# Side-chain replacements in a minibinder against an Adhaeretor mobilis protein

The starting design was a helical minibinder of 73 residues, modelled against a carboxypeptidase regulatory-like domain-containing protein from Adhaeretor mobilis. All structures and binding effects described here were computed, not measured, and may be mistaken.

Target sequence: MSLRTLLFCALGCVAPLGGCADENAVGRFAVSGTVAYDGQQITNGTIDLIPANGFDGKSAGAKIIDGRYEIPQLEGPEQGPYLVMIVANRPSGKRVPADEGSSELVDVPEQYIPSIYNDRTTLKAEISGDRDDLNFDLEKPKQTRRRR

Starting binder: QVSPLILFYAKDPSRYIKRISPEYASKMERLAKNPKKKKQLAVLWRKLQELGIIDHEIKVAAFKEFKEYAEKQ

Predicted complex (target, then binder):
């Protein structure tokens, strides 16, 4: 009993939910971790957790800031299978007017994460409780020769 | 650099954002229809995310609908 709680002595995020299992019946979990692409931390991006097909759970998401993201419990995913969508932007070096007729030029953001990690995501996560180690080390896709 | 998902969303943004101003919605639709304006669409998309107008729930709803559309072709 107390050993489970003691093993999570940093249980500030879980056990203090109140001394009753009924309060934790919210069924949402705090999730955090790191995100990198091609060995480099993602300094500015977003992560979204999308209920997998056939799972009627709640979606969740957060900004990725300097390689980390944090989703608090009340905004977190439920227990179940999720798809994961990750995007990131970097300066492209190209500039356009901020608005029609504006004299202010702004950088055009370059989204550089391959589509297999977002629009056509292959990333999955199974959520079964709070965790602070849901990490994604994304690799460049290997180039495949086309066959027709 | 604008993904097919962003273009799909931007063609009818009021489907997902009840509080988007008519000016932002109209601007997004104009930019989405013009291939030469993809850079400006990318800038607007980022701005709306920074303002919290495009959040994770809206992106998820658009993703699910786009996935169904893409699968039907």
């Amino acid at each position: 009993m107390s050993l489970r709680t003691l093993l999570f002595c940093a249980l500030g995020c879980v056990a203090p939910l109140g001394g009753c299992a009924d309060e934790n019946a919210v069924g949402r979990f705090a999730v955090s971790g790191t995100v990198a692409y091609d060995g480099q931390q993602i300094t500015n991006g977003t992560i979204d957790l999308i209920p997998a097909n056939g799972f009627d759970g709640k979606s969740a998401g957060a900004k990725i800031i300097d390689g980390r993201y944090e989703i608090p419990q009340l905004e977190g995913p439920e227990q179940g299978p999720y798809l994961v969508m990750i995007v990131a932007n970097r300066p492209s070096g190209k500039r356009v007017p901020a608005d029609e007729g504006s004299s202010e030029l702004v950088d055009v953001p370059e989204q550089y994460i391959p589509s297999i990690y977002n629009d056509r995501t292959t990333l999955k996560a199974e959520i079964s409780g709070d965790r602070d180690d849901l990490n994604f080390d994304l690799e460049k896709p290997k180039q495949t020769r086309r066959r027709r | 650099q604008v993904s097919p998902l962003i273009l799909f969303y931007a063609k009818d943004p009021s489907r997902y954002i009840k509080r988007i101003s008519p000016e932002y919605a109209s601007k997004m639709e104009r930019l989405a229809k013009n291939p030469k304006k993809k850079k400006q669409l990318a800038v607007l998309w980022r701005k709306l995310q920074e303002l919290g107008i495009i959040d994770h729930e809206i992106k998820v709803a658009a993703f699910k609908e786009f996935k169904e559309y893409a699968e039907k072709q």

The binder's fourth helix lay across the target's strands, with His56 against target Ala60 and Gly61, Lys59 at target Thr46 and Asp48, and Val60 and Phe63 on target Ile50. Its third helix covered target Val96, Val106, Val108 and Pro109. From the second helix, Lys27 and Arg30 formed salt bridges with target Asp99 and Glu100, while Leu5 in the first met target Asp119. Each design was made from, and compared with, the best one so far, called the parent.

## 1. K59R

With K59R in place, the binder was predicted to far outperform the parent. Arginine kept the salt bridge to target Asp48 and lay against both it and Thr46, giving up lysine's hydrogen bond to the latter. Binder Phe63 also reached target Met85. The broad, flat guanidinium group probably combined charge pairing with better surface coverage. This design became the parent.

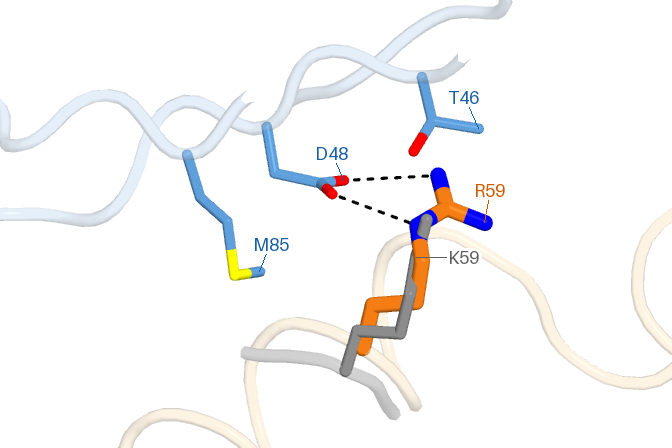
K59R beside target Thr46, Asp48 and Met85, with the old side chain gray, the new one orange and target residues blue. Only one of the repeated predictions is pictured each time, with dashes for its possible hydrogen bonds; only those that persist from model to model count as bonds in the text.

## 2. Q1N+K27M+A42S

On acquiring Q1N+K27M+A42S, the binder was expected to form a much less stable complex. No reliable placement emerged. Methionine could not reproduce the salt bridge from binder Lys27 to target Asp99, and serine put a polar group where Ala42 had met target Pro109. Binder Gln1 had been marginal to the interface. The individual effects were not separable.

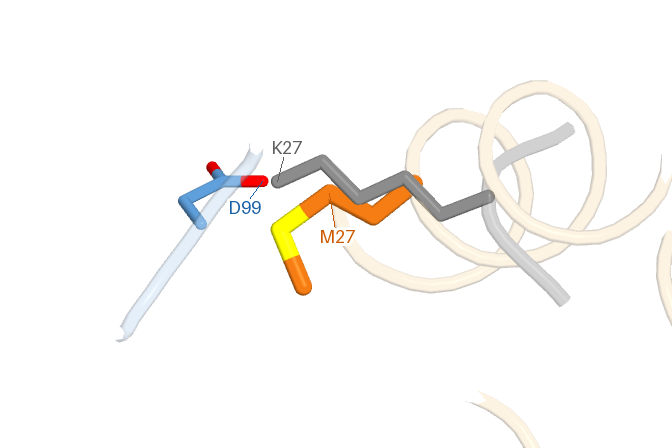
K27M near target Asp99, with the variant laid onto the parent's pose.

## 3. K39A+V60R+F66R

The K39A+V60R+F66R variant was predicted to bind far less tightly than the parent. Binder Ala39 escaped the like charge of target Lys94 but lost Val96. Binder Arg60 extended to target Pro51, and Arg66 paired with target Asp119, while binder Ser3 and Leu5 lost their hydrogen bonds to that aspartate. The new salt bridge may thus have displaced existing interactions.

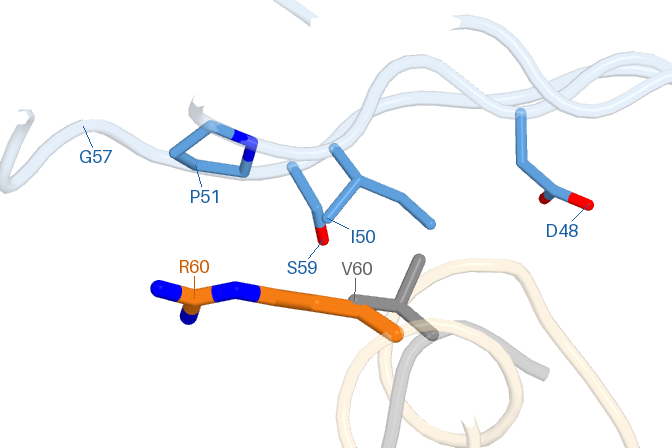
V60R among target Asp48, Ile50, Pro51, Gly57 and Ser59.

## 4. K27N+F66H+K67L

Once K27N+F66H+K67L was introduced, the modelled interaction weakened sharply, leaving no dependable pose. Binder Phe66 and Lys67 had only grazed target Asp119 and Leu83, respectively. The short, neutral asparagine could not maintain the salt bridge to target Asp99, a plausible cause, though not one tested on its own here.

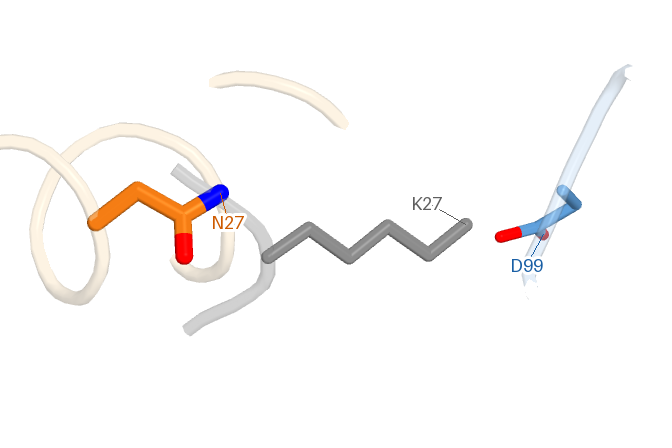
K27N near target Asp99, with the variant superposed on the parent's pose.

## 5. I20T

The binder bearing I20T was predicted to hold the target less well than the parent. Neither side chain at this loop position made lasting contact with the target, and binder Phe66 actually settled against target Asp119. The contacts did not explain the decline.

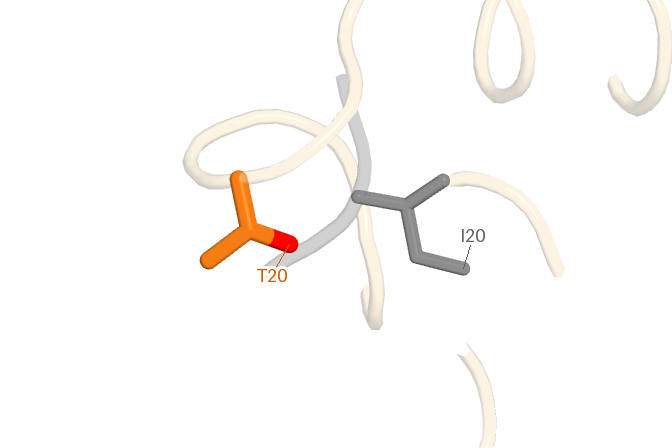
I20T, with the old binder laid onto the new pose and no target residue close enough to draw.

## 6. R59M

Judged against the parent, R59M greatly diminished predicted binding, and the binder could not be placed with confidence. Methionine retained a long, flexible chain but had no charge to offer target Asp48. Nonpolar packing alone therefore seemed insufficient at this fourth-helix position.

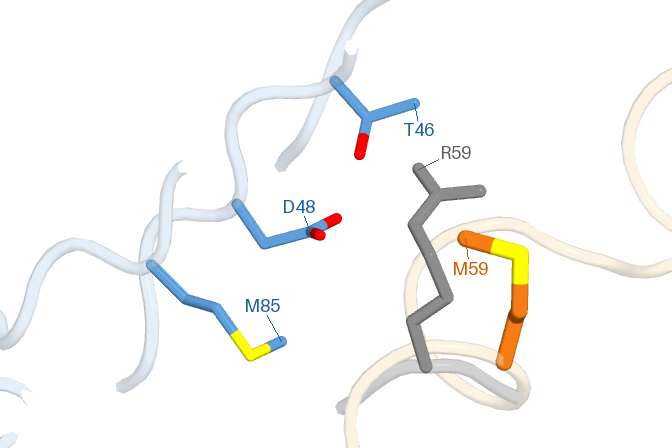
R59M beside target Thr46, Asp48 and Met85, with the variant laid onto the parent's pose.

## 7. P4K+V43F+R59Y

With P4K+V43F+R59Y in place, the binder fell far below the parent in the predictions and had no reliable pose. Tyrosine removed the charge facing target Asp48, and phenylalanine may have crowded the space where binder Val43 had fitted against target Val106 and Val108. Binder Pro4 had only brushed target Asp119. No single replacement could be blamed.

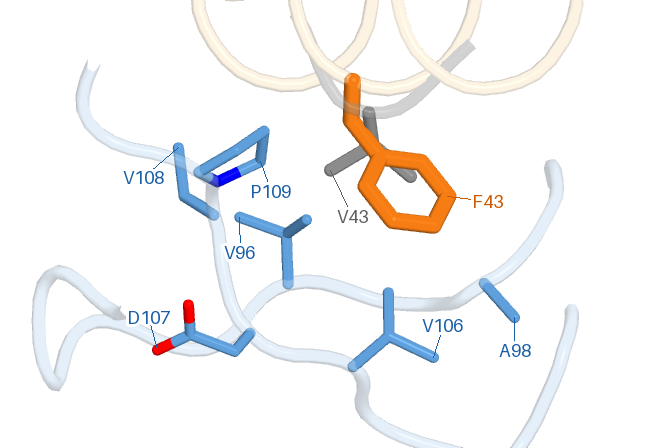
V43F near target Val96, Ala98 and Val106 to Pro109, with the variant set onto the parent's pose.

## 8. Q1Y+S3H+V60R

Given Q1Y+S3H+V60R, the complex was expected to be much less stable, and its geometry was uncertain. Besides enlarging the binder's first residue, the replacements removed the Ser3 hydroxyl that had bonded to target Asp119 and put a long cation where Val60 had met target Ile50 and Ser59. Either of the last two changes might have been costly.

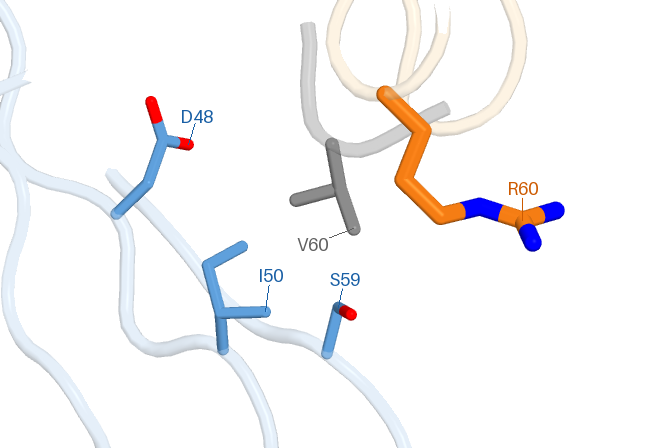
V60R beside target Asp48, Ile50 and Ser59.

## 9. L5F+Q40N+F63E

The L5F+Q40N+F63E variant was predicted to bind much more weakly, with no credible placement. Binder Phe63 had rested on target Ile50, Leu83, Met85 and Thr121, a largely nonpolar patch on which a carboxylate would be costly to bury. This was a likely cause, although binder Leu5, against target Asp119, and Gln40, at the edge of target Val96, changed too.

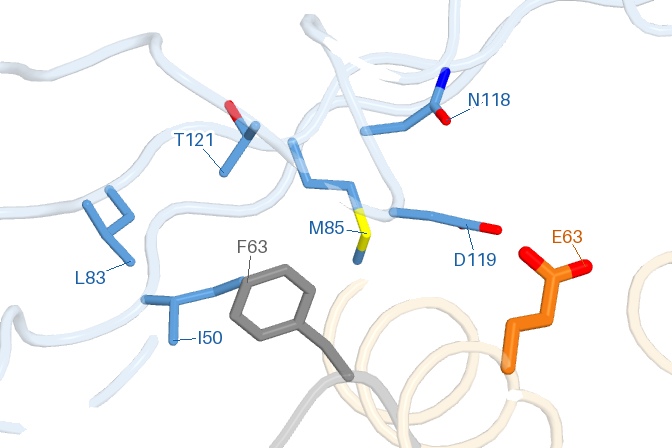
F63E near target Ile50, Leu83, Met85, Asn118, Asp119 and Thr121, with the variant laid onto the parent's pose.

## 10. K27F

Once K27F was introduced, the computed interaction became far weaker and no trustworthy pose remained. An aromatic ring could not replace the salt bridge to target Asp99. This single replacement, together with the methionine and asparagine variants, suggested that the acidic target loop needed a positive partner here.

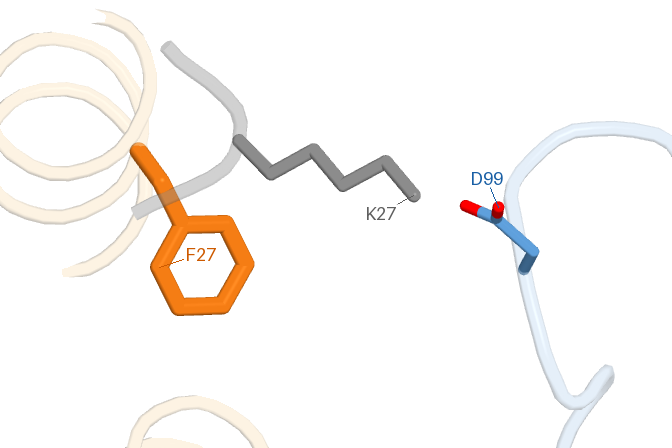
K27F near target Asp99, with the variant superposed on the parent's pose.

## 11. P4V+L5W+K27E

The binder bearing P4V+L5W+K27E was expected to adhere far less well than the parent, and its position was unresolved. Binder Glu27 turned the attraction to target Asp99 into a probable repulsion. Valine and the bulky tryptophan also altered the first helix where it had approached target Asp119, so charge reversal need not have been the only cause.

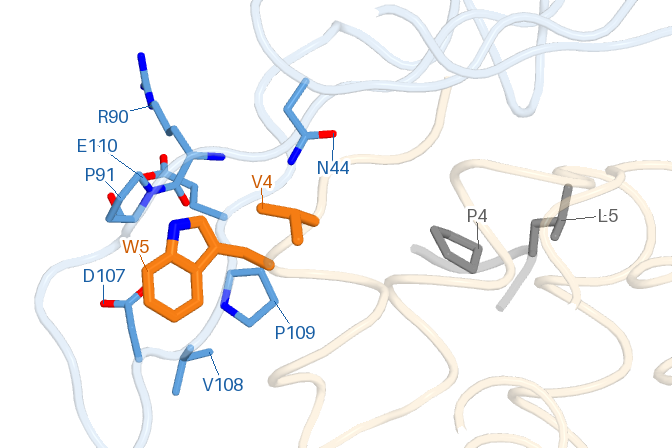
L5W and P4V near target Asn44, Arg90, Pro91 and Asp107 to Glu110, with the variant laid onto the parent's pose.

## 12. R59H

Relative to the parent, R59H brought a large loss of predicted binding. Histidine lay against target Met85 and retained neither arginine's packing on target Thr46 nor its salt bridge to Asp48. The shorter, mostly neutral side chain seemed a poor partner for the aspartate.

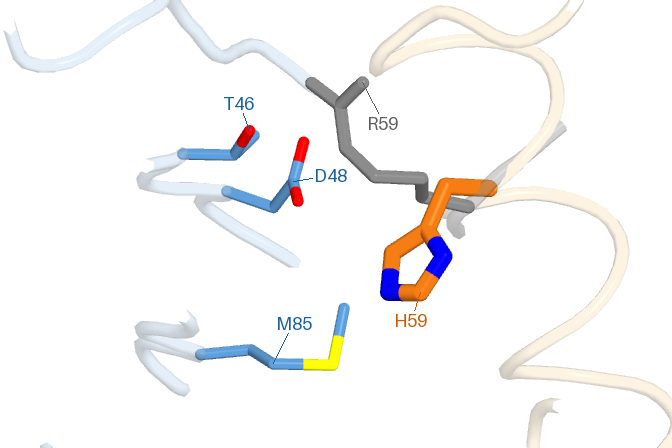
R59H beside target Thr46, Asp48 and Met85.

## 13. V60K

With V60K in place, the binder was predicted to perform far worse than the parent, and no convincing pose was found. Valine had offered a compact nonpolar surface to target Ile50 and Ser59. Lysine, like arginine before it, was probably too long or too polar for that site.

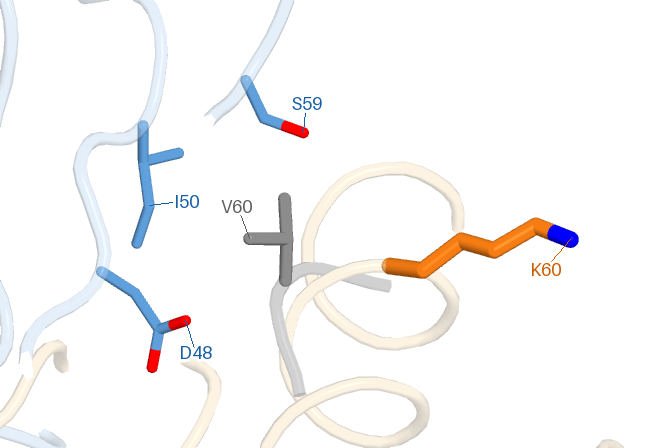
V60K beside target Asp48, Ile50 and Ser59, with the variant set onto the parent's pose.

## 14. Q40M+R46P+F66I

After Q40M+R46P+F66I, the complex was expected to be less stable. Binder Met40 spread over target Val96, Pro97, Asp99 and Glu100, and binder Leu31 and Lys37 also reached Glu100. However, binder Pro46 scarcely met target Pro109, Ile66 made no lasting contact, and the hydrogen bonds from Ser3 and Leu5 to target Asp119 disappeared. Proline may also have distorted the third helix.

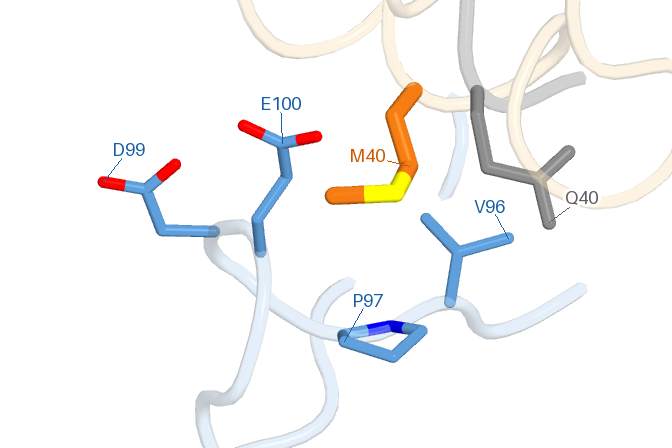
Q40M against target Val96, Pro97, Asp99 and Glu100.

## 15. R59Q

The R59Q variant was predicted to bind far less tightly than the parent and lacked a reliable pose. Glutamine could donate hydrogen bonds but could not balance the charge of target Asp48. Read with the methionine, tyrosine and histidine variants, this pointed to a need for a full positive charge.

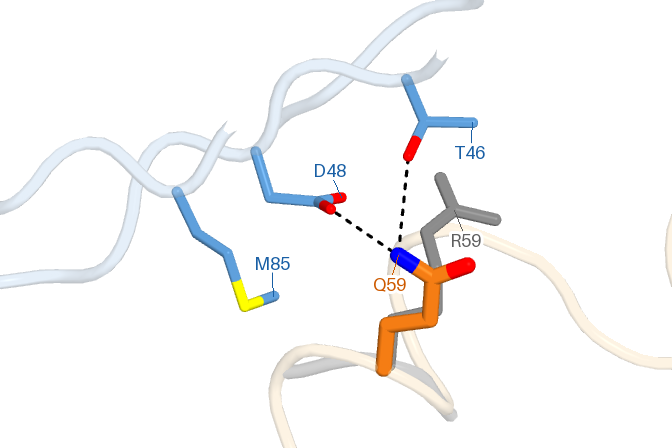
R59Q beside target Thr46, Asp48 and Met85.

## 16. Y16S+K39E+V60A

Once Y16S+K39E+V60A was introduced, the modelled interaction strengthened. Binder Glu39 formed a salt bridge with target Lys94, previously a like-charged neighbour. Binder Ala60 kept target Ile50 but released target Ser59, to which binder His56 now hydrogen-bonded, perhaps helped by the extra room. Binder Ser16 made no steady contact, and Arg59 lost its packing on target Thr46. The gain could not be apportioned, and all three replacements passed into the new parent.

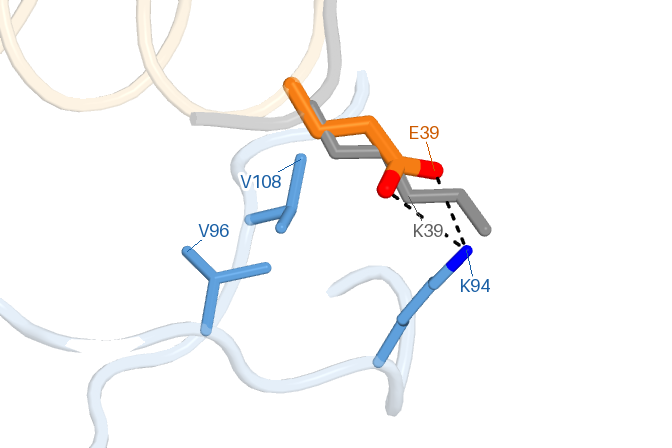
K39E beside target Lys94, Val96 and Val108.

## 17. Q1Y+H56L+E57H

The binder bearing Q1Y+H56L+E57H was predicted to hold the target much less well, with no dependable placement. Binder His56 had rested on target Ala60 and Gly61 and bonded to target Ser59, and leucine's side chain could form no hydrogen bonds. Binder Gln1 and Glu57 had been peripheral, making the histidine the likeliest, though unproven, source of the loss.

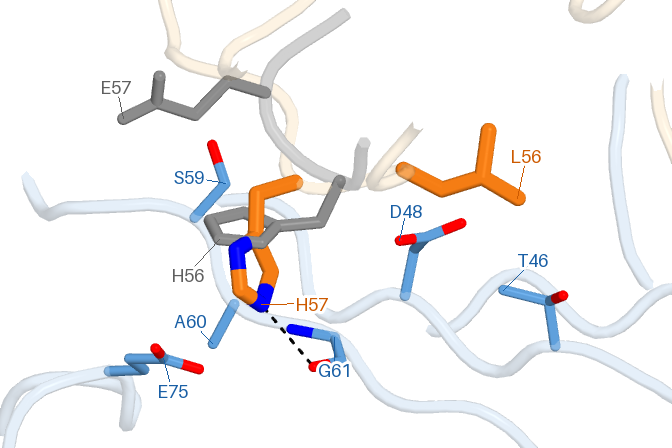
H56L and E57H near target Thr46, Asp48, Ser59, Ala60, Gly61 and Glu75, with the variant laid onto the parent's pose.

## 18. E39K+A42L+R46S

Judged against the parent, E39K+A42L+R46S improved predicted binding. The restored binder Lys39 gave up the salt bridge to target Lys94 and regained Val96, while Leu42 packed against target Val108, which alanine had only skimmed. Binder Ser46 largely withdrew from target Pro109. Elsewhere, binder Arg59 recovered target Thr46, and His56 lost its bond to the backbone of target Ser59. Better nonpolar coverage may have outweighed the lost ion pair. This design became the parent.

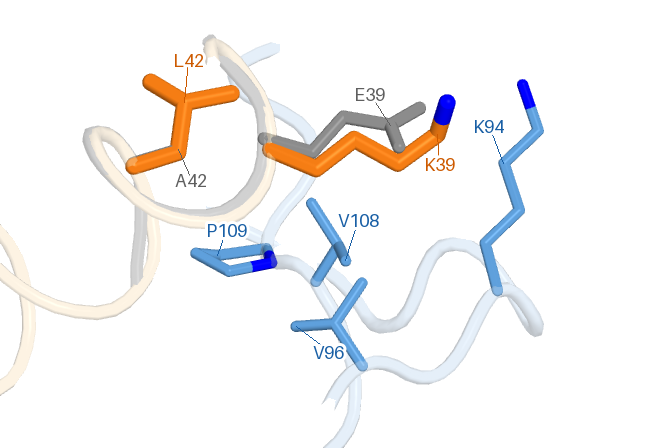
E39K and A42L beside target Lys94, Val96, Val108 and Pro109.

## 19. K64H

With K64H in place, the binder was predicted roughly to match the parent. Histidine stayed against target Ile50 and exchanged lysine's packing on target Pro51 for a hydrogen bond to its backbone, while binder Arg59 lost contact with target Thr46. These changes apparently balanced, and the parent was retained.

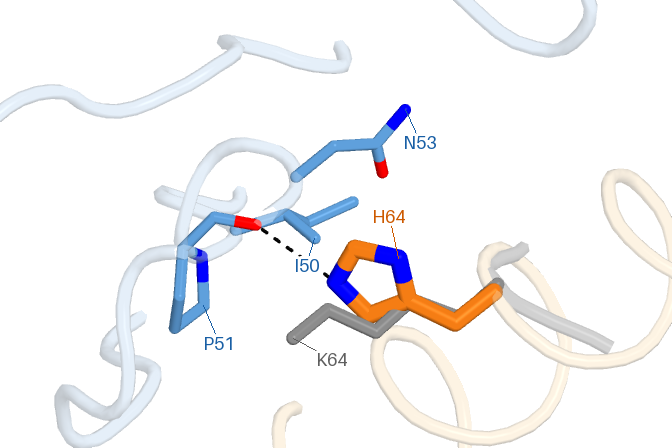
K64H beside target Ile50, Pro51 and Asn53.

## What the predictions favored

Design 18 was the best overall. It carried Y16S+A42L+R46S+K59R+V60A, had a confidently modelled interface, and was predicted to bind far better than the starting design.

Final binder: QVSPLILFYAKDPSRSIKRISPEYASKMERLAKNPKKKKQLLVLWSKLQELGIIDHEIRAAAFKEFKEYAEKQ

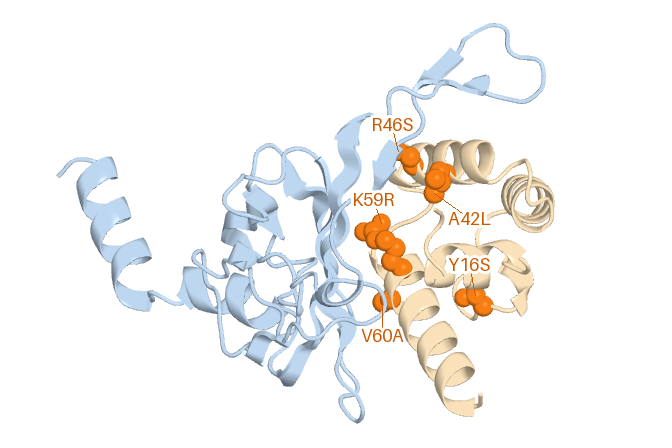
The final complex, with the target pale blue, the binder pale orange and side chains that differ from the start as orange spheres.

The predictions most clearly favored positive charge at two binder positions: arginine at 59, opposite target Asp48, and lysine at 27, opposite target Asp99. Salt bridges from binder Arg30 to target Glu100 and from binder Glu50 to target Lys63 were also present but went untested. Binder position 60 suited a small nonpolar residue against target Ile50, whereas position 64 accepted lysine or histidine.

Evidence from combined replacements, and so less certain, favored binder Phe63 on the nonpolar patch around target Ile50 and Leu83, His56 at target Ser59, and Ser3 and Leu5 at target Asp119. On the third helix, it supported aliphatic packing by Lys39, Leu42 and Val43 over target Val96, Val106 and Val108.

The changes to avoid were loss of the positive charge at binder position 27 or 59, a long cation at 60 and, more tentatively, an acid at 63 or new contacts gained at the expense of the hydrogen bonds to target Asp119.